# Shaping a minibinder against a bacterial Nudix protein

The binder covers a helix on the target that carries a methionine among charged and polar side chains, along with neighboring loops containing several glycines. This surface belongs to a bacterial Nudix hydrolase domain-containing protein, of which the sequence below may be one domain.

Target: MSDKERFKPYAATYLIMEKDGQVLLLRRFNTGYQDGNYSLVAGHLDGGETAKQCIVREAMEEAGIAISLADLAVVHVMHRLSPAREYFDIYLRTEKWNGDIINREPHKCDELKWCRLDSLPDNMLPEVRFALEKVCRNVPYGEFGWPD

Starting binder, 67 residues with three helices: SYTEEDPQRFQAVFKNLTREFIVQLLKDYGVPLWPGYETMPFDEFVKKAVERMIEVFEARRAAARAQ

Structure prediction before any mutation:
């Protein structure tokens, strides 16, 4: 008898690039989801990579920068329920990177912006705002989008 | 997401890094170095580093999806 197929949530990584009390945000554009709202450098795990390797790849693809694995720390994990999908989102933080920040995906992002952590924009993904608030309070785990 | 690795994105990033930093990136991803990597011309080093890294990404994805 074969093993029962197990539920498989999605996994994604999010990058908190921090400098002088600021975080780098990206404004979504022409994606069909949450357009006009700020998020972070982020992407799905595509298999065969660790969470740290995933976010280093995404940072190169989206922002044109390179990060050493040694300079990343996992600072928050979110178990998120959206209408279409269930996720584990892994938030990784760094203060060090190489290269100049460049918008490498202008067809999906229309602005990269440094924003103060104590004055985040009103127009950002609510789950990302929630995660950033948890990170600022050193809370390592959160749940978002679940019924009360 | 559905993604095809784009060598030009990685080449653009690598051209602005030092050989030493690229070597550390390759080690971080478990990409084997090759004889002559220390002394080959930088442009050739970058092209080969990107090629090897993409091969590793694609091989690992294929293996993971086959399970």
């Amino acid at each position: 008898m074969s093993d029962k197929e197990r539920f498989k949530p999605y996994a994604a990584t999010y990058l908190i690039m921090e400098k002088d009390g600021q975080v780098l945000l990206l404004r979504r554009f022409n994606t069909g989801y949450q357009d006009g709202n700020y998020s972070l450098v982020a992407g799905h795990l595509d298999g065969g990579e660790t969470a740290k390797q995933c976010i280093v790849r995404e940072a190169m693809e989206e922002a044109g920068i390179a990060i050493s694995l040694a300079d990343l720390a996992v600072v928050h994990v979110m178990h998120r329920l959206s209408p279409a999908r269930e996720y584990f989102d892994i938030y990784l933080r760094t203060e060090k990177w190489n290269g100049d920040i460049i918008n490498r995906e202008p067809h999906k992002c229309d602005e990269l912006k440094w924003c103060r952590l104590d004055s985040l924009p009103d127009n950002m993904l609510p789950e990302v705002r929630f995660a950033l608030e948890k990170v600022c309070r050193n809370v390592p785990y959160g749940e978002f989008g679940w019924p009360d | 997401s559905y993604t095809e690795e784009d060598p030009q994105r990685f080449q653009a990033v690598f051209k602005n890094l030092t050989r030493e930093f690229i070597v550390q990136l390759l080690k971080d991803y478990g990409v084997p170095l090759w004889p002559g990597y220390e002394t080959m011309p930088f442009d050739e080093f970058v092209k080969k580093a990107v090629e090897r890294m993409i091969e590793v990404f694609e091989a690992r994805r294929a293996a993971a999806r086959a399970q």

None of these binders has been made or assayed, so every structure and outcome is a prediction. Each design makes replacements in the template, meaning the best binder so far.

## R61D

What does reversing a charge in helix 3 do? R61D is predicted to bind much more weakly. The arginine forms a salt bridge with target D46, whereas the new design has no reliable placement. Aspartate probably turns that attraction into repulsion.

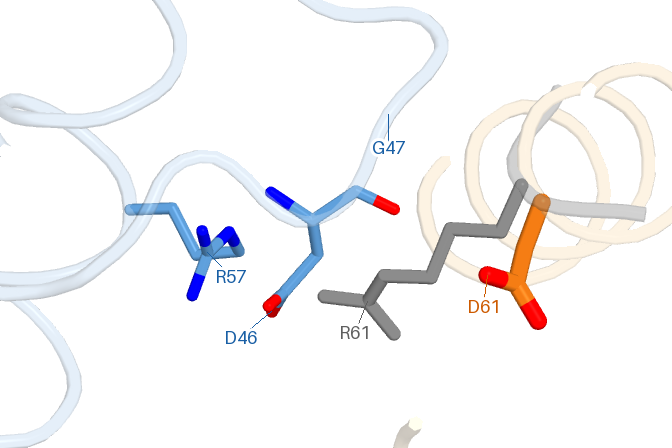
R61D overlaid on the template's pose, with the old side chain gray, the new one orange, and target D46, G47 and R57 blue. Here and below, any dashes link polar atoms that lie close in one sampled model; the description keeps to bonds found in a majority of the models.

## F10L + E55K + R61K

How do a leucine and two lysines fare? This design is expected to be a weaker binder. In helix 1, binder F10 rests against target M60 and E61, but leucine reaches only M60. Binder K61 touches target D46 without the salt bridge, and position 55 makes no lasting contact either way. Either loss could be responsible.

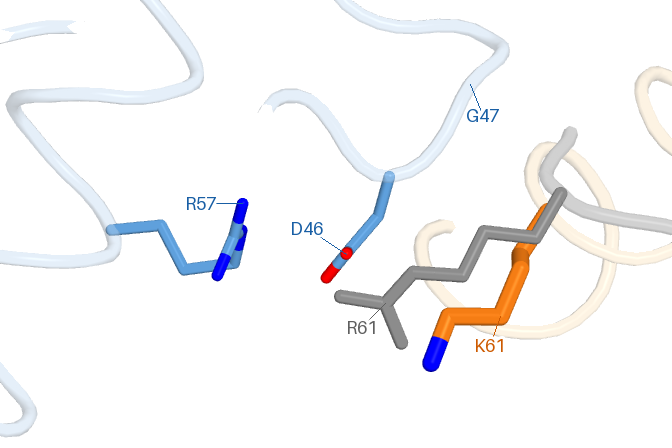
R61K beside target D46, G47 and R57.

## D28Y

What about an aromatic ring in helix 2? Predicted binding is much weaker with D28Y. Binder D28 lies against target L69 and hydrogen-bonds to its backbone, while its own backbone bonds to target Q53. The tyrosine design cannot be placed with confidence, perhaps because the ring is too bulky.

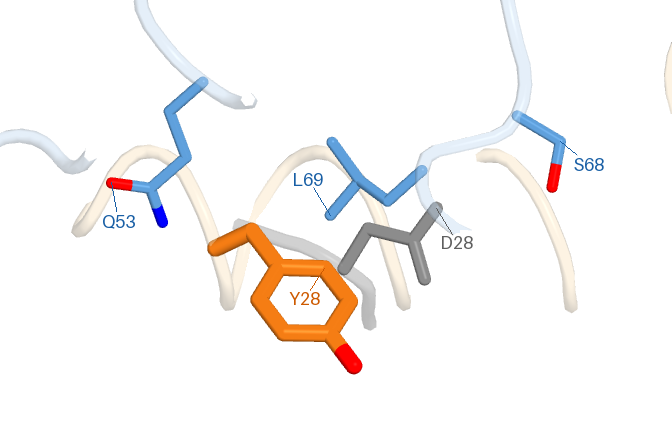
D28Y with target Q53, S68 and L69.

## E5Q + F21L + A64E

What if one acid goes, another arrives and a ring becomes leucine? The design is predicted to bind far more weakly. In the template, loop residue E5 sits near the like-charged target E61, F21 covers target A66, S68 and N98, and A64 meets target G47. No dependable arrangement emerges afterward, so contacts cannot single out a cause.

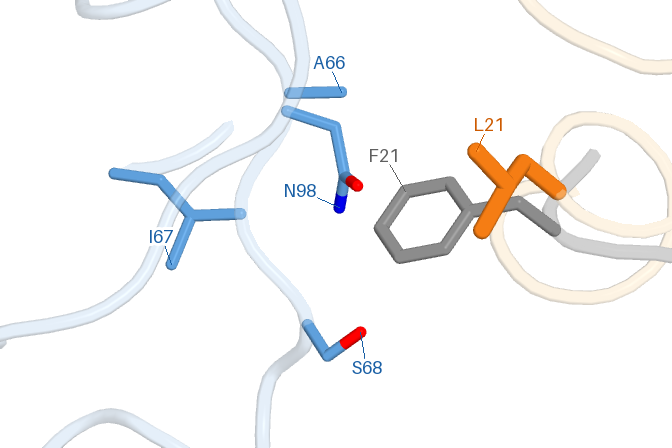
F21L near target A66, I67, S68 and N98.

## F10Y + F21L + R61T

How does one replacement in each helix play out? A weaker binder is expected. Binder Y10 adds a hydrogen bond to target E61. However, L21 keeps only target N98, with binder L25 picking up target A66, and T61 merely grazes target D46 and G47. The lost salt bridge and packing may outweigh the new bond.

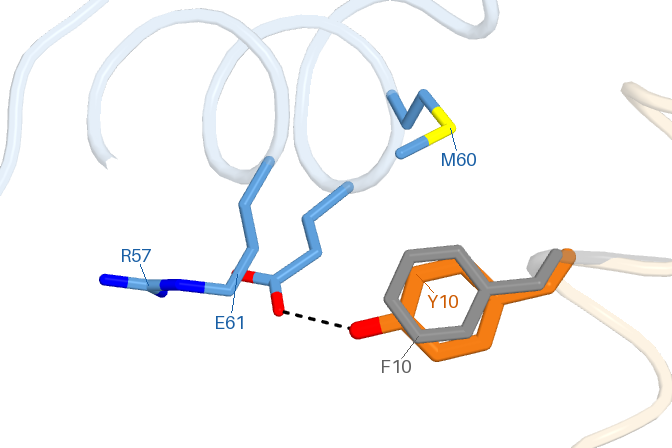
F10Y beside target R57, M60 and E61.

## D28G

What happens with no side chain at position 28? D28G is predicted to bind more weakly. The backbone bond to target Q53 survives, but the packing and hydrogen bond with target L69 disappear, suggesting that the aspartate side chain itself contributes.

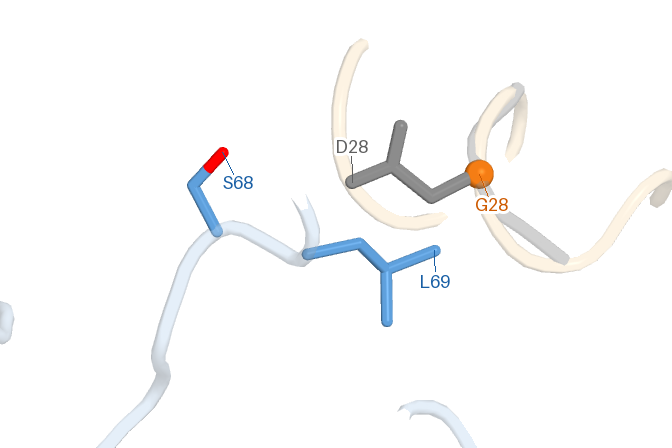
D28G near target S68 and L69.

## F14Q + D28P + R60K

What do glutamine, proline and lysine bring together? This is expected to be a much weaker binder. Binder F14 normally touches target M60, R60 touches target G48, and D28 links target Q53 and L69. With all three replaced, the binder's position is uncertain, and the blame cannot be divided from this design alone.

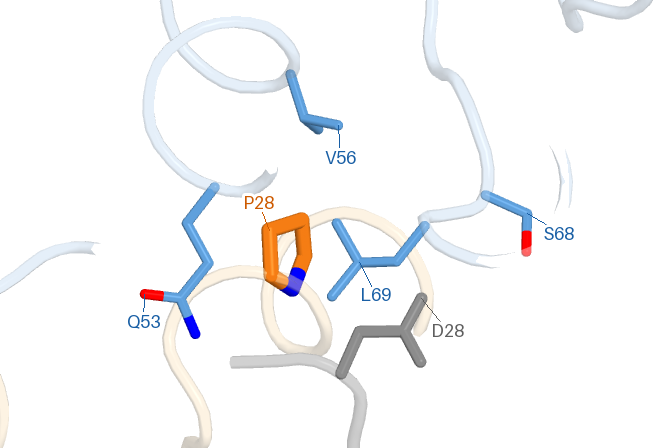
D28P overlaid on the template's pose, with target Q53, V56, S68 and L69.

## D28P

And the proline by itself? It too is predicted to bind much more weakly, again without a trustworthy placement, so it could account for the previous result. Proline lacks aspartate's hydrogen-bonding side chain and may also distort helix 2.

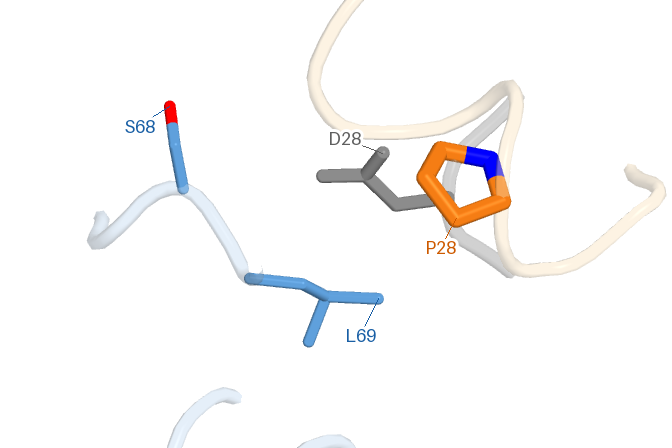
D28P beside target S68 and L69.

## F10E

How does an acid suit position 10? F10E is expected to be a far weaker binder, and no clear binding mode remains. It probably gives up the ring's nonpolar contact with target M60 while bringing negative charge toward target E61.

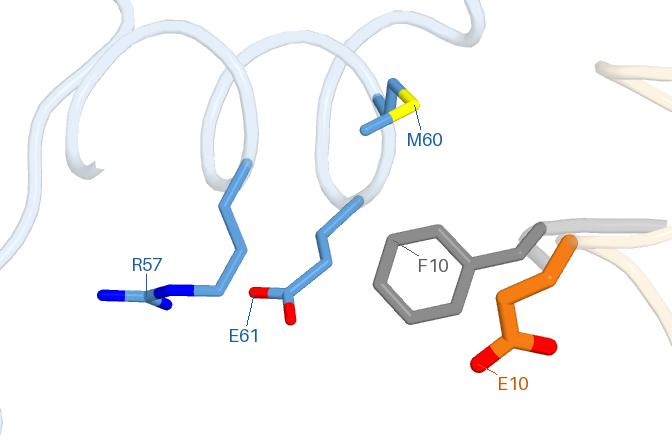
F10E overlaid on the template's pose, with target R57, M60 and E61.

## E5Y + F10W + R60Y

What comes of three large aromatics? The design is predicted to bind much more weakly. Binder Y5 reaches target E49 and R57, W10 contacts target R57 and M60 and bonds to E61, and position 60 shifts from target G48 to T50 and Q53. Despite further new contacts, binder D28 loses its hydrogen bond to target Q53, and binder Y29 loses its bonds to the target backbone. The rings may push helix 2 out of position.

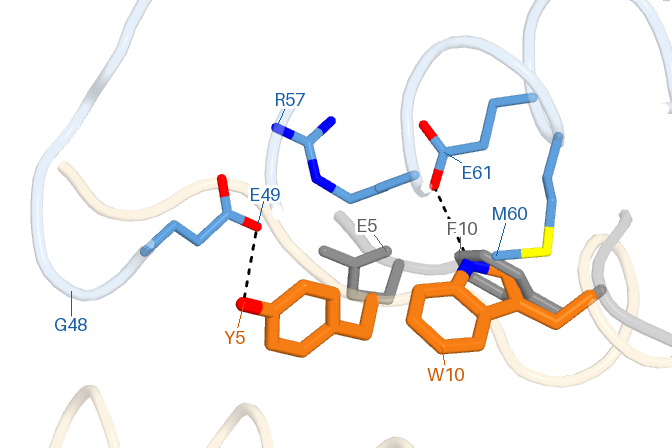
F10W and E5Y among target G48, E49, R57, M60 and E61.

## F10Y + N16S + F21Q

What if tyrosine at position 10 comes with serine and glutamine? This design is predicted to bind more tightly, and all three replacements enter the template. Binder Y10 keeps the ring's packing and hydrogen-bonds to target E61. Q21 gives up target A66 and S68 but bonds to N98, while S16 only brushes target G99. Binder R9 also gains a salt bridge to target E61, and binder V13 reaches target I65. The new polar pairings plausibly help, though no replacement is isolated.

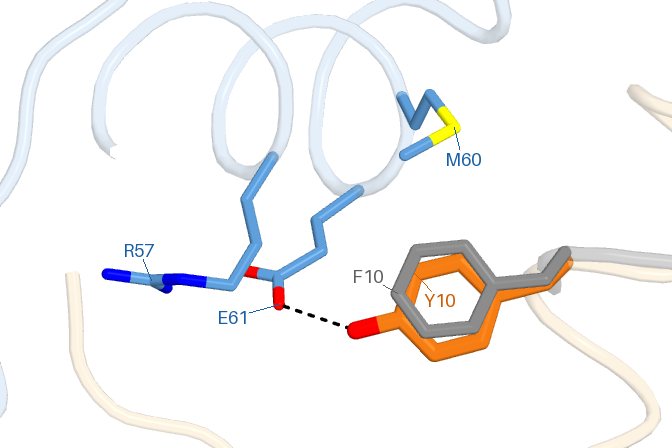
F10Y with target R57, M60 and E61.

## T3D

Does an acid in the binder's opening loop matter? T3D is predicted to bind about as tightly as the template and is not kept. Threonine scarcely reaches target K108, and aspartate holds no steady contact.

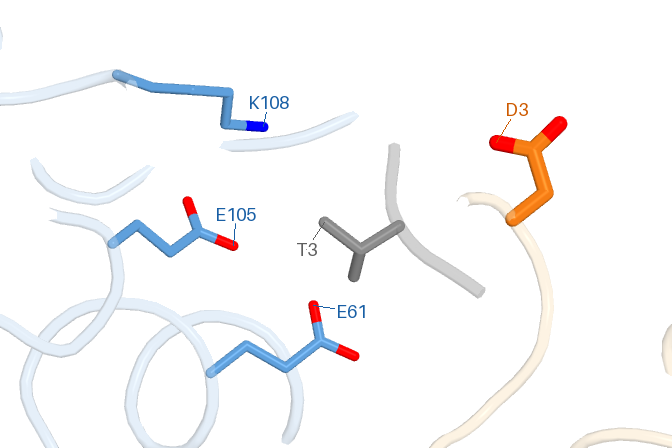
T3D with target E61, E105 and K108.

## Q8D

What about an acid early in helix 1? Expected binding is essentially unchanged with Q8D, so the template stays. Both side chains only skim target R104, apparently too loosely for the charge to count.

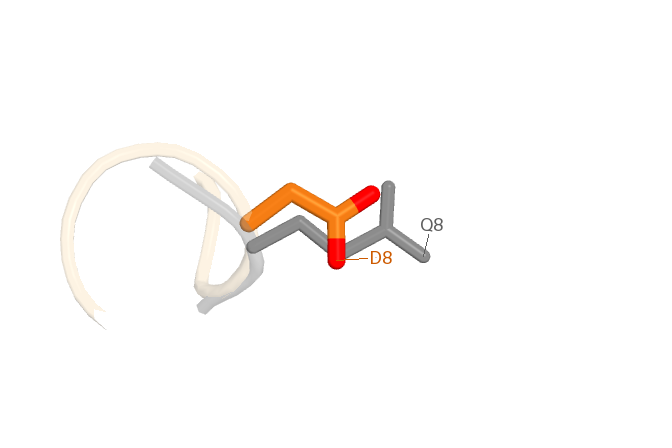
Q8D, with no target residue near enough to show.

## Y10N

How does a small amide compare with tyrosine? Y10N is predicted to bind much more weakly. Asparagine leaves target M60 and E61 and bonds to target R104 instead, while binder R9 loses its salt bridges to target E61 and E105. The ring seems to hold this part of helix 1 in place.

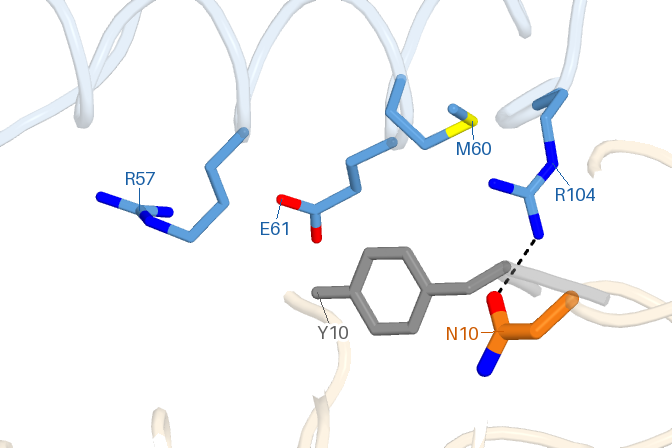
Y10N among target R57, M60, E61 and R104.

## Y29N

What does the same replacement do in helix 2? Y29N is expected to be a much weaker binder. Tyrosine presses against target Q53 and V56 and bonds to the Q53 backbone, whereas asparagine hardly reaches either. New contacts from helix 3 evidently do not compensate.

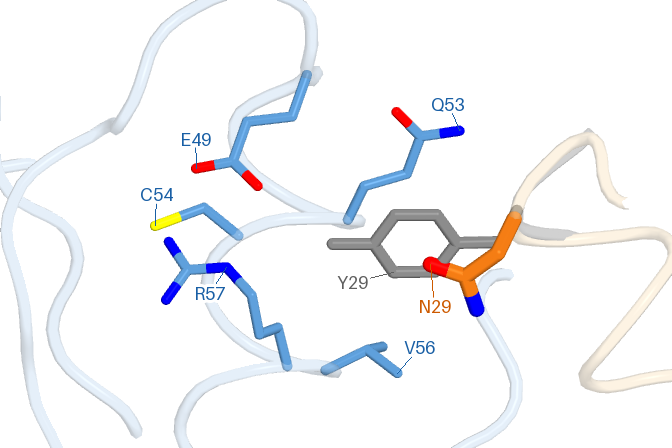
Y29N near target Q53, V56 and R57.

## L17I

Does side-chain branching matter in the loop after helix 1? L17I is predicted to bind more tightly and joins the template. Leucine touches target A66 and N98, and isoleucine only N98, so the contacts do not explain the gain.

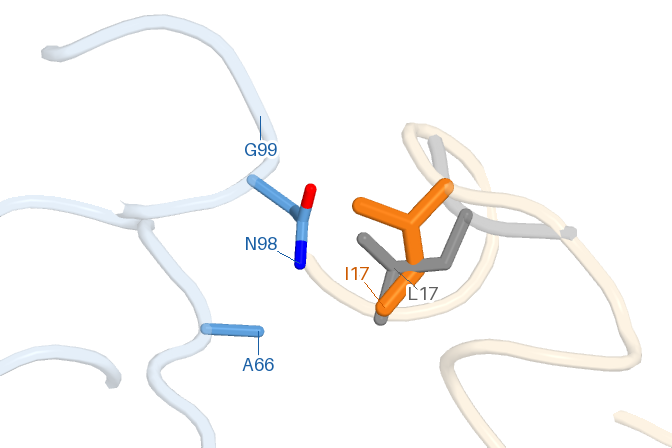
L17I beside target A66, N98 and G99.

## E5K + L25K + R61M

What follows from two lysines and a methionine? A far weaker binder is expected, with no well-defined placement. E5K removes a like-charge pairing with target E61, but L25K puts a charge where leucine meets target A66, and methionine cannot form the salt bridge to target D46. Their separate effects are unknown.

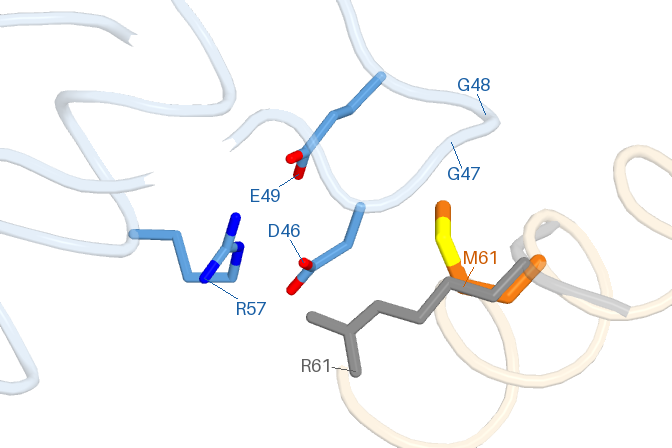
R61M overlaid on the template's pose, near target D46, G47 and R57.

## Y29L

How does leucine do at position 29? Y29L is predicted to bind more tightly and is carried forward. It keeps tyrosine's contact with target Q53 and V56 while dropping the hydrogen bonds to the backbone of target Q53 and R57. Taken with Y29N, this suggests that nonpolar packing matters more here than those bonds.

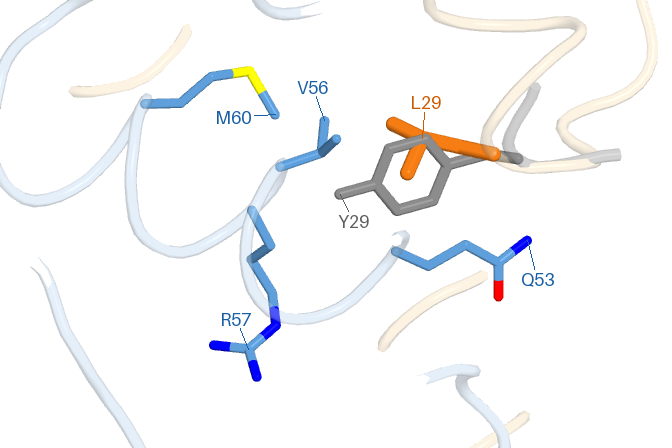
Y29L with target Q53, V56, R57 and M60.

## F10Y + N16S + L17I + F21Q + Y29L

The best design carries these five replacements. It is predicted to bind much more tightly than the starting binder, through a confidently modelled interface.

Final binder: SYTEEDPQRYQAVFKSITREQIVQLLKDLGVPLWPGYETMPFDEFVKKAVERMIEVFEARRAAARAQ

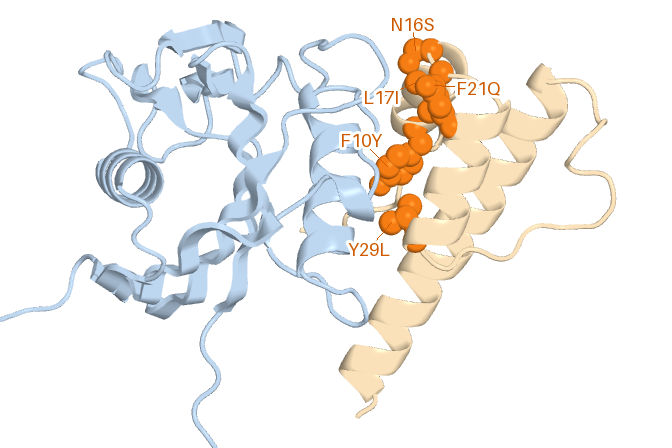
The final complex, with the target pale blue, the binder pale orange and the replaced side chains as orange spheres.

## What this target wants from a binder

The predictions favor nonpolar cover for target M60, supplied in the final binder by Y10, V13, L25 and M53. Position 10 does best with a ring such as tyrosine, which also bonds to target E61. Leucine is preferred at position 29, against target Q53 and V56. Beside target N98, isoleucine is favored at 17, and glutamine fits at 21, although the evidence for Y10 and Q21 over phenylalanine comes only from a combination.

Around that core, the models favor keeping binder D28 against the target L69 backbone, R61 paired with target D46, and R9 paired with target E105. Aspartate at binder position 3 or 8 makes little difference.

The predictions argue against small polar or acidic residues at 10, asparagine at 29, an acid at 61, and glycine, tyrosine or proline at 28. They also discourage adding several bulky rings at once, since new contacts can come at the cost of existing ones.